# Tuning a minibinder against a YdhG-like protein

The target is a YdhG-like domain-containing protein from Paenibacillaceae. Its binding site combines strands, loops and a short helical stretch, with hydrophobic side chains lying among lysines and arginines.

Target sequence: MAADASIEMESDLPGGISKPARRALIGAGYGRLELLAKASEQEVLKLHGMGPKAMDPLRSALMAKGLSFAAGEAKPKRQPVRPQVEEFMNKLEHPLKKEIEEVRHIILASSKELTEHIKWNAPSYCIHNEDRVTFNLHGKGFFRLIFHCGPKVREGTGKEPLFDDATGLLEWLDRDRAFIPFTDMQDVRAKKEKLEQVLAKWIEVTAS

Starting binder, 75 residues: RDYAKEIRQAMAKLDTNSKIGLRLYVDENELLDLLEEVAELRAAGKIKEAEKLFRYRKRRFAKFMREFEEYMKNQ

Modelled complex:
Amino acid sequence: MAADASIEMESDLPGGISKPARRALIGAGYGRLELLAKASEQEVLKLHGMGPKAMDPLRSALMAKGLSFAAGEAKPKRQPVRPQVEEFMNKLEHPLKKEIEEVRHIILASSKELTEHIKWNAPSYCIHNEDRVTFNLHGKGFFRLIFHCGPKVREGTGKEPLFDDATGLLEWLDRDRAFIPFTDMQDVRAKKEKLEQVLAKWIEVTAS
Amino acid sequence: RDYAKEIRQAMAKLDTNSKIGLRLYVDENELLDLLEEVAELRAAGKIKEAEKLFRYRKRRFAKFMREFEEYMKNQ
Repeated sequence: MAADASIEMESDLPGGISKPARRALIGAGYGRLELLAKASEQEVLKLHGMGPKAMDPLRSALMAKGLSFAAGEAKPKRQPVRPQVEEFMNKLEHPLKKEIEEVRHIILASSKELTEHIKWNAPSYCIHNEDRVTFNLHGKGFFRLIFHCGPKVREGTGKEPLFDDATGLLEWLDRDRAFIPFTDMQDVRAKKEKLEQVLAKWIEVTAS
Repeated sequence: RDYAKEIRQAMAKLDTNSKIGLRLYVDENELLDLLEEVAELRAAGKIKEAEKLFRYRKRRFAKFMREFEEYMKNQ
């Protein structure tokens, strides 16, 4: 509380919001109105502790300073978490860090619709707000990409894989989850073209 | 009940070098993701959606615990 109390004393957030909402804003980096103006209302409403009741006081406080929330949905789930993954990669101490970076670049080049964030303590890639491809960095001497469809699986599914992987790279865990291991840069480069094909196919098949 | 704590405790016992262990690792992470989504729905005031998703998560948690217990018997 001491550090939080110091930040709260320097905050220009209005008084008409609850303590949980105030703490949520400060914790997300919106302790000052000029910083808050860089966020959309939708982004702010997604913070734990925020509810619709807090938005009127915030709007009014911004207006009093000649500010407003950023345009809604102009930057929905865009690339706001790029600093998050970049910060993660900068701090990452992994023997295969260069290989992980190369695979990350291959993934990001595969589709402009992918968004990137940290999930499961690793970079993760989403289509339509659903995570589809996530790094698994726990192995010794290797790492994996895990291909998945998110936590809401369909009922009554068969046991056959979602599709026949012509590349042979995917190792299936079950019908709709699989992985690809990587051991060194030579391995990454050897798998690059097939990985691009698998990424495109996975995105296409799971987008529906 | 603190489902997230139980899931993390089970997760610490998995050997992800095996396919079965890796599959359960993915299941546990997905269950944790569902709990976060429930909390987000509650925060957004979408209570009925949150309750529906929470009931789905409880079914998945029960299935996971059965499979995890079987995994532990084979260790």

Every structure and change in binding described here is predicted, not measured. Each design is compared with its parent, the best design so far, and its changes carry forward only if it becomes the new parent. Residues belong to the binder unless marked as the target's.

## Design 1: T16S/Y25A

Would I regret ordering T16S/Y25A?

Prediction: Not really; binding is about unchanged, and the parent stays.

In the binder's loop, S16 keeps the backbone hydrogen bond to target R144, which apparently needs no threonine. On helix 2, A25 gives up the contact with target H138. That contact may be dispensable, although the pose shifts and new contacts elsewhere could compensate.

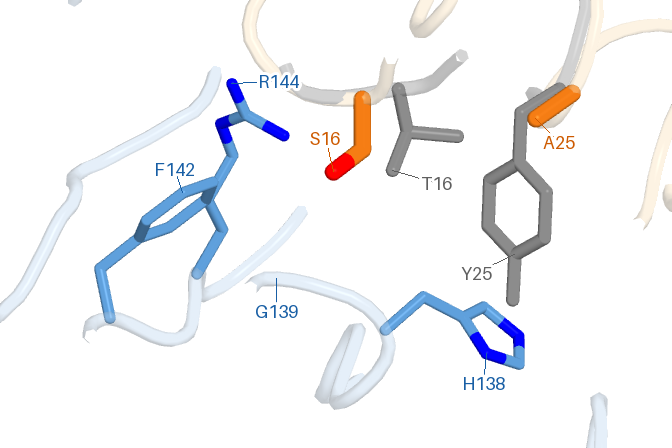
T16S/Y25A near target H138 and R144, with the old binder overlaid on the new pose; old side chains are gray, new ones orange and target residues blue. The close-ups each come from a single predicted structure, whose polar contacts are dashed; only those that persist from model to model count as bonds in the text.

## Design 2: R23E/E36P

If the parent acquires R23E/E36P, which way does binding move?

Prediction: Sharply downward, most likely.

In the parent, R23 rests against target L173 and D174, while E36 has no steady partner. The variant yields no reliable pose. Proline lacks the backbone hydrogen a helix needs, so P36 may disrupt helix 2, though R23E could contribute.

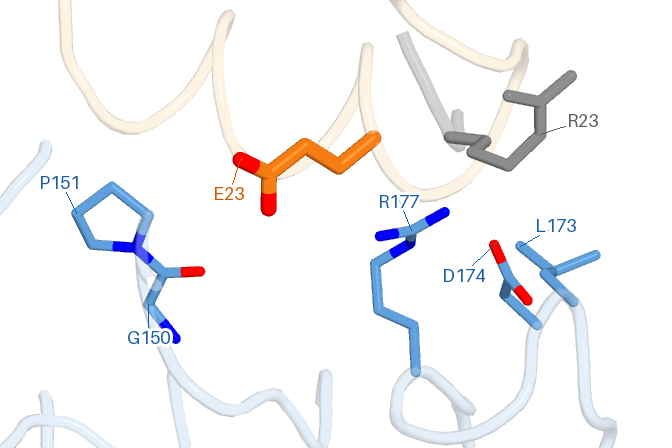
R23E with target L173, D174 and R177.

## Design 3: E30P/E40P

How would you characterise the binding outcome of E30P/E40P?

Prediction: Severely impaired binding.

E30 lies against target W120 and P151 and forms a salt bridge with target R177; E40 makes no lasting contact. The variant cannot be placed with confidence. Two prolines probably distort helix 2, besides removing a well-placed charge.

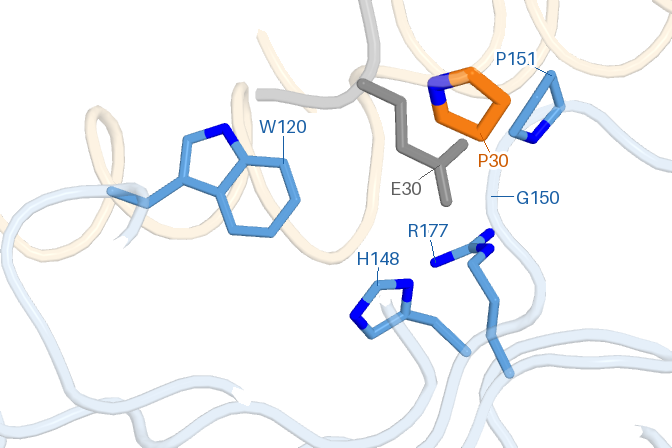
E30P with target W120, P151 and R177.

## Design 4: L22Q/N29V

What effect does L22Q/N29V have on binding to the target?

Prediction: Unfavourable; binding suffers.

L22, on helix 2, nestles against target R144, L173 and F179. Glutamine keeps these neighbours and adds hydrogen bonds to target N136 and R144, but these may not repay the cost of burying a polar group. V29 touches target W120 as asparagine does, yet in the shifted pose V26 and E30 lose that ring.

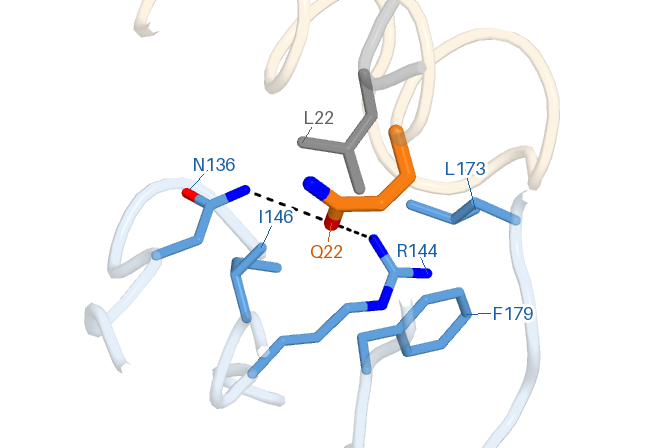
L22Q among target N136, R144, I146, L173 and F179.

## Design 5: K19L/L34K

What is K19L/L34K likely to do to binding?

Prediction: Likely diminish it greatly.

The pose moves, and position 19 trades target L173 for target F179. Further along helix 2, K34 still meets target P151, but replacing leucine brings a positive charge to a region rich in them. Repulsion is plausible, though neither change is tested alone.

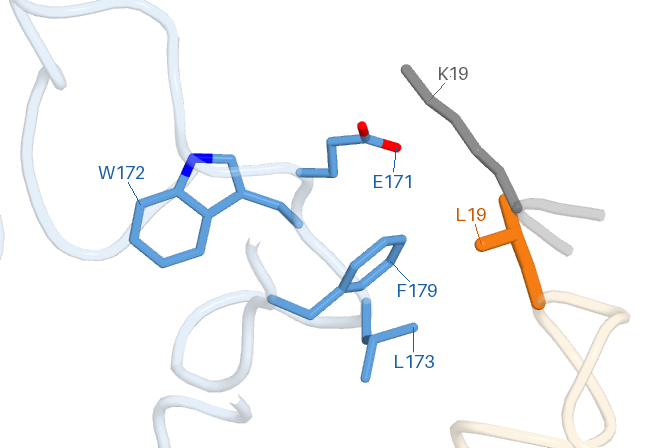
K19L beside target L173 and F179.

## Design 6: Y25L/Y56W

Is Y25L/Y56W an order I would regret?

Prediction: Probably; binding gets worse.

Y56, on helix 3, hydrogen-bonds to the backbone of target P151 and leans on target K152. Tryptophan lacks the hydroxyl and meets target R154 instead, while L25 leaves target H138 and only grazes target N136. The lost hydrogen bond may be part of the cost.

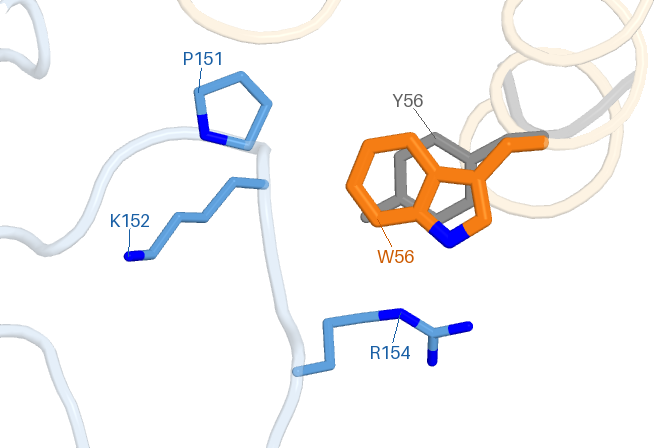
Y56W near target P151, K152 and R154, with the old binder overlaid on the new pose.

## Design 7: Y25F/L34F

Suppose the parent gains Y25F/L34F: where does binding go?

Prediction: Far downward, most likely.

F25 preserves the contact with target H138, but F34 loses leucine's contact with target P151, and the pose shifts. A rigid ring may fit poorly where the smaller leucine sits comfortably.

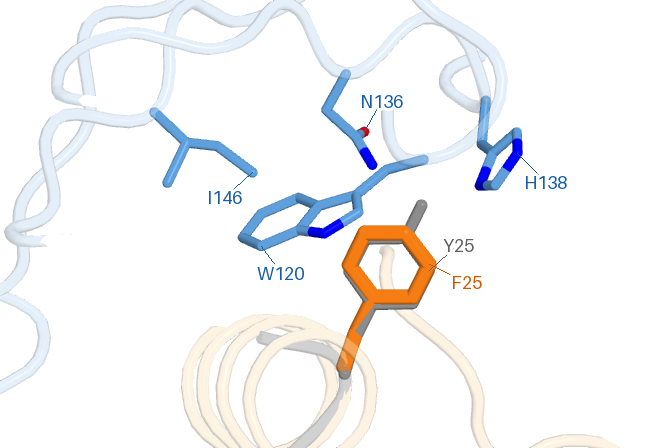
Y25F with target W120, N136, H138 and I146.

## Design 8: R23P/D27N

What binding outcome would you expect from R23P/D27N?

Prediction: Greatly impaired binding.

D27N removes the charge that pairs with target R177, and R23P puts proline into helix 2 where arginine meets target L173 and D174. Either could hurt, and no dependable pose emerges to help distinguish them.

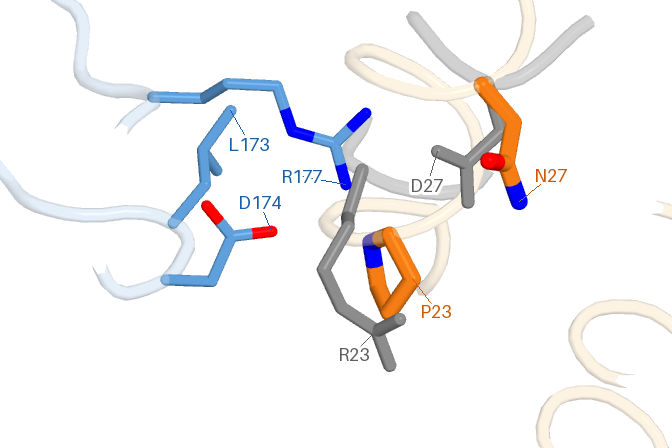
R23P/D27N overlaid on the parent's pose, near target L173, D174 and R177.

## Design 9: Y25H/V26L

How would you characterise the effect of Y25H/V26L?

Prediction: Favourable; binding improves, and this becomes the parent.

L26 keeps valine's contacts with target W120 and I146 and drops the one with target R177. H25 only brushes target N136 and H138. Leucine may fill the hydrophobic space better, but credit is uncertain: the shifted pose also brings Y3 and A4 to target M9, and R8 to target S11.

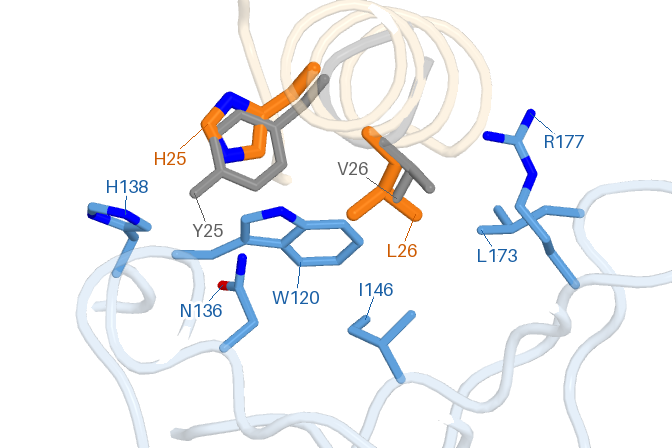
Y25H/V26L near target W120, H138 and I146, with the old binder overlaid on the new pose.

## Design 10: N29Q/A44S

What is N29Q/A44S likely to do?

Prediction: Likely little to binding, so the parent stays.

Q29 lies against target W120 just as the shorter amide does, and position 44 has no steady partner either way. The contacts of Y3, A4 and R8 vanish, suggesting they contribute little.

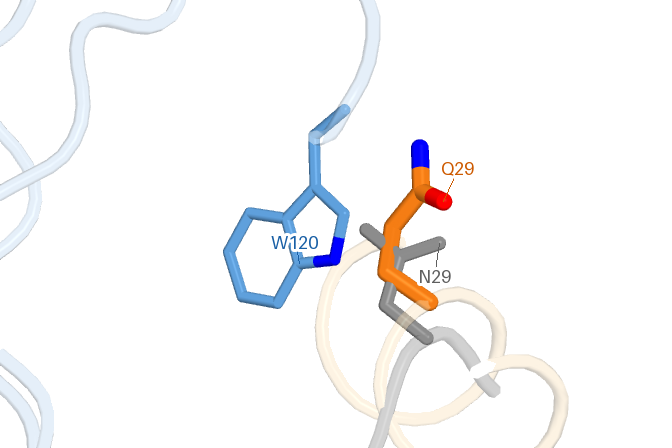
N29Q beside target W120.

## Design 11: N29Q/F54R

Binding-wise, would I regret N29Q/F54R?

Prediction: Not really; binding is much the same, and neither change is kept.

Q29 again meets target W120. On helix 3, arginine loses the contacts F54 makes with target I7, I26 and G27, so this patch outside the main site seems unimportant.

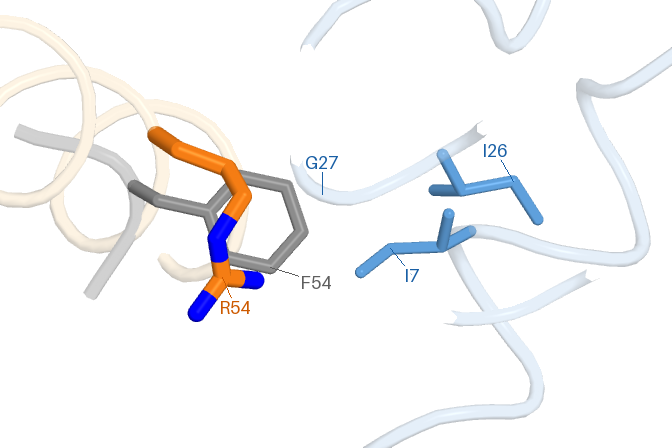
F54R with target I7, I26 and G27.

## Design 12: E30Q/D33L

With E30Q/D33L added, in which direction does binding move?

Prediction: Steeply downward, most likely.

In the parent, E30 forms salt bridges with target R154 and R177, while D33 pairs with target K119 and hydrogen-bonds to target W120. Q30 still hydrogen-bonds to target R177, and L33 touches both of aspartate's partners, but the salt bridges are gone. Contact alone appears a poor substitute for complementary charge.

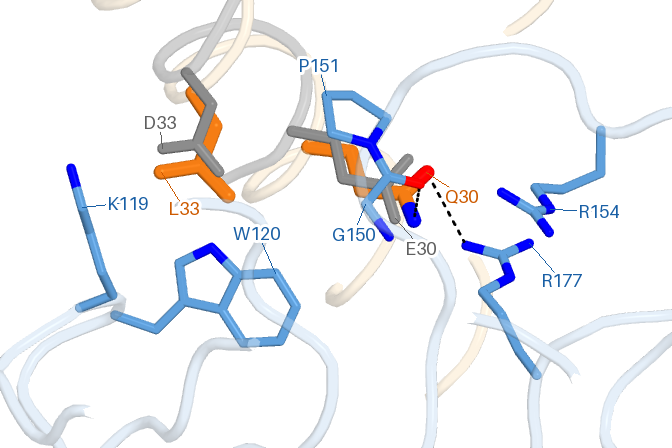
E30Q/D33L among target K119, W120, R154 and R177.

## Design 13: R8Y/A39S

How would you describe the binding outcome of R8Y/A39S?

Prediction: Essentially unchanged binding; the parent stays.

On helix 1, Y8 loses arginine's contacts with target S11 and D12. On helix 2, S39 loses alanine's with target G29 and Y30. Again, outlying contacts look expendable.

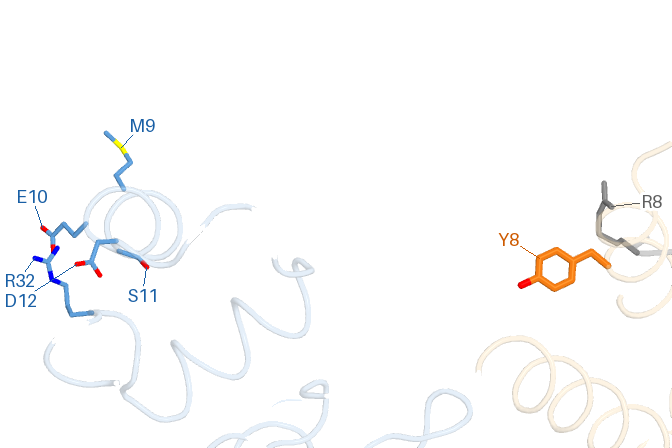
R8Y near target M9, S11 and D12.

## Design 14: L26W/D27Y

How does L26W/D27Y affect binding to the target?

Prediction: Very unfavourably; binding suffers badly.

W26 keeps target W120 and I146 and also reaches target T134 and R177, but Y27 forfeits the salt bridge to that arginine. The lost charge, or tryptophan's bulk displacing the helix, may outweigh the added packing.

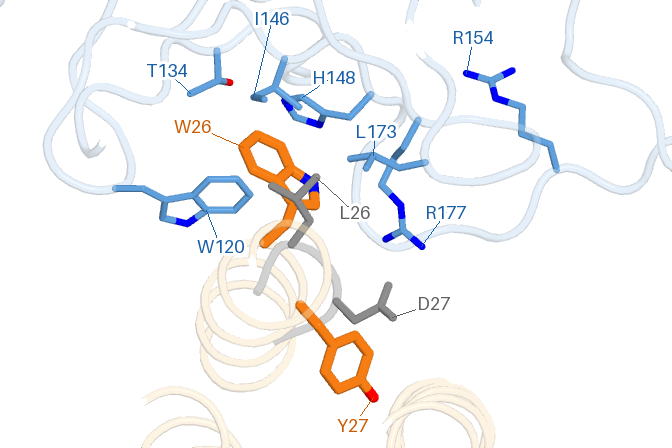
L26W/D27Y among target W120, T134, I146 and R177.

## Design 15: R23K/R57F

What will R23K/R57F probably do to binding?

Prediction: Likely enhance it; this becomes the parent.

K23 loses arginine's contact with target L173 and remains near the like-charged target R177. On helix 3, F57 gives up a salt bridge to target E10 and finds no steady partner. The pose shifts, but the contacts do not explain the gain.

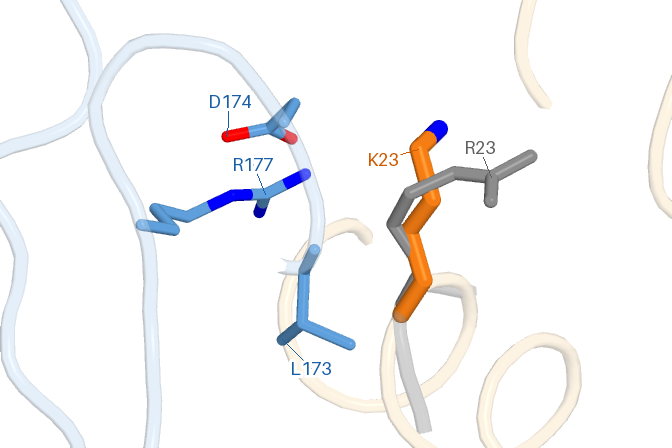
R23K beside target L173, D174 and R177.

## Design 16: H25L/E30I

Would ordering H25L/E30I be cause for regret?

Prediction: Probably; binding gets much worse.

H25 rests on target H138 in this parent, whereas leucine hardly reaches it. I30 retains target W120 but loses target P151 and the salt bridges to target R154 and R177. Alongside designs 3 and 12, this suggests that position 30 needs its negative charge.

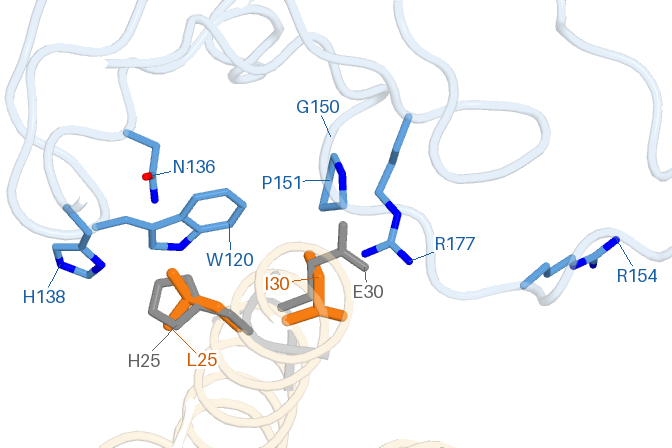
H25L/E30I with target W120, H138, R154 and R177.

## Design 17: I20K/N29Q

If the parent takes on I20K/N29Q, where does binding head?

Prediction: Probably nowhere; it stays roughly flat, and the parent is retained.

Position 20, on helix 2, has no steady partner before or after, which may explain its tolerance. Glutamine at 29 preserves the contact with target W120.

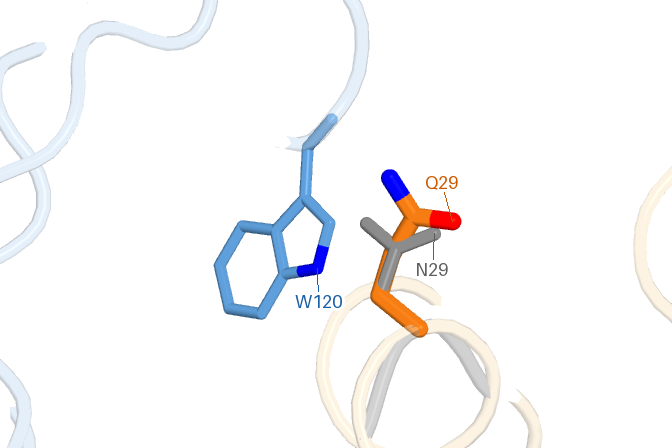
N29Q beside target W120, with the old binder overlaid on the new pose.

## What this target wants

The best design is design 15, which carries R23K/Y25H/V26L/R57F. It is predicted to bind better than the start, with a confidently modelled interface.

Final sequence: RDYAKEIRQAMAKLDTNSKIGLKLHLDENELLDLLEEVAELRAAGKIKEAEKLFRYFKRRFAKFMREFEEYMKNQ

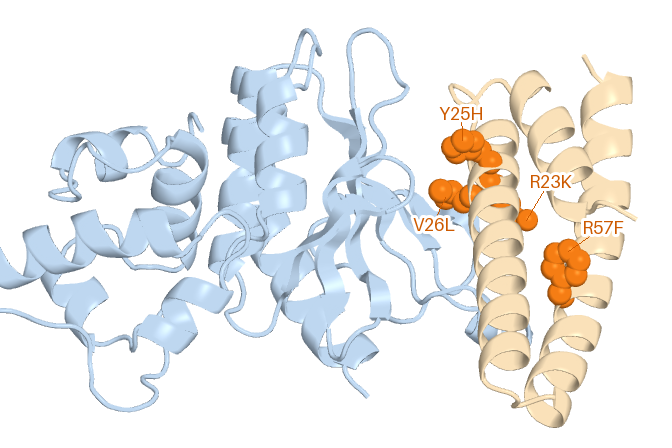
The final complex, with the target pale blue, the binder pale orange and the R23K/Y25H/V26L/R57F side chains as orange spheres.

The predictions favour an interface carried by helix 2, with medium-sized hydrophobic side chains: L22 against target I146, L173 and F179, L26 against target W120 and I146, and L34 against target P151.

They also favour acids facing the target's positive charges: D27 with target R177, E30 with target R154 and R177, and D33 with target K119. E37 pairs with target K152 but is never varied. Beyond this helix, tyrosine at 56 offers a hydrogen bond to the backbone of target P151, and the loop backbone at 16 and 17 engages target R144. Position 29 accepts either amide, and contacts outside the main site seem to matter little.

Because the changes come in pairs, individual roles remain inferences. On that basis, the predictions favour keeping K23, H25 and F57, and avoiding prolines in helix 2, loss of the interface acids, polar replacements at 22 or 34, and large rings at 26 or 34.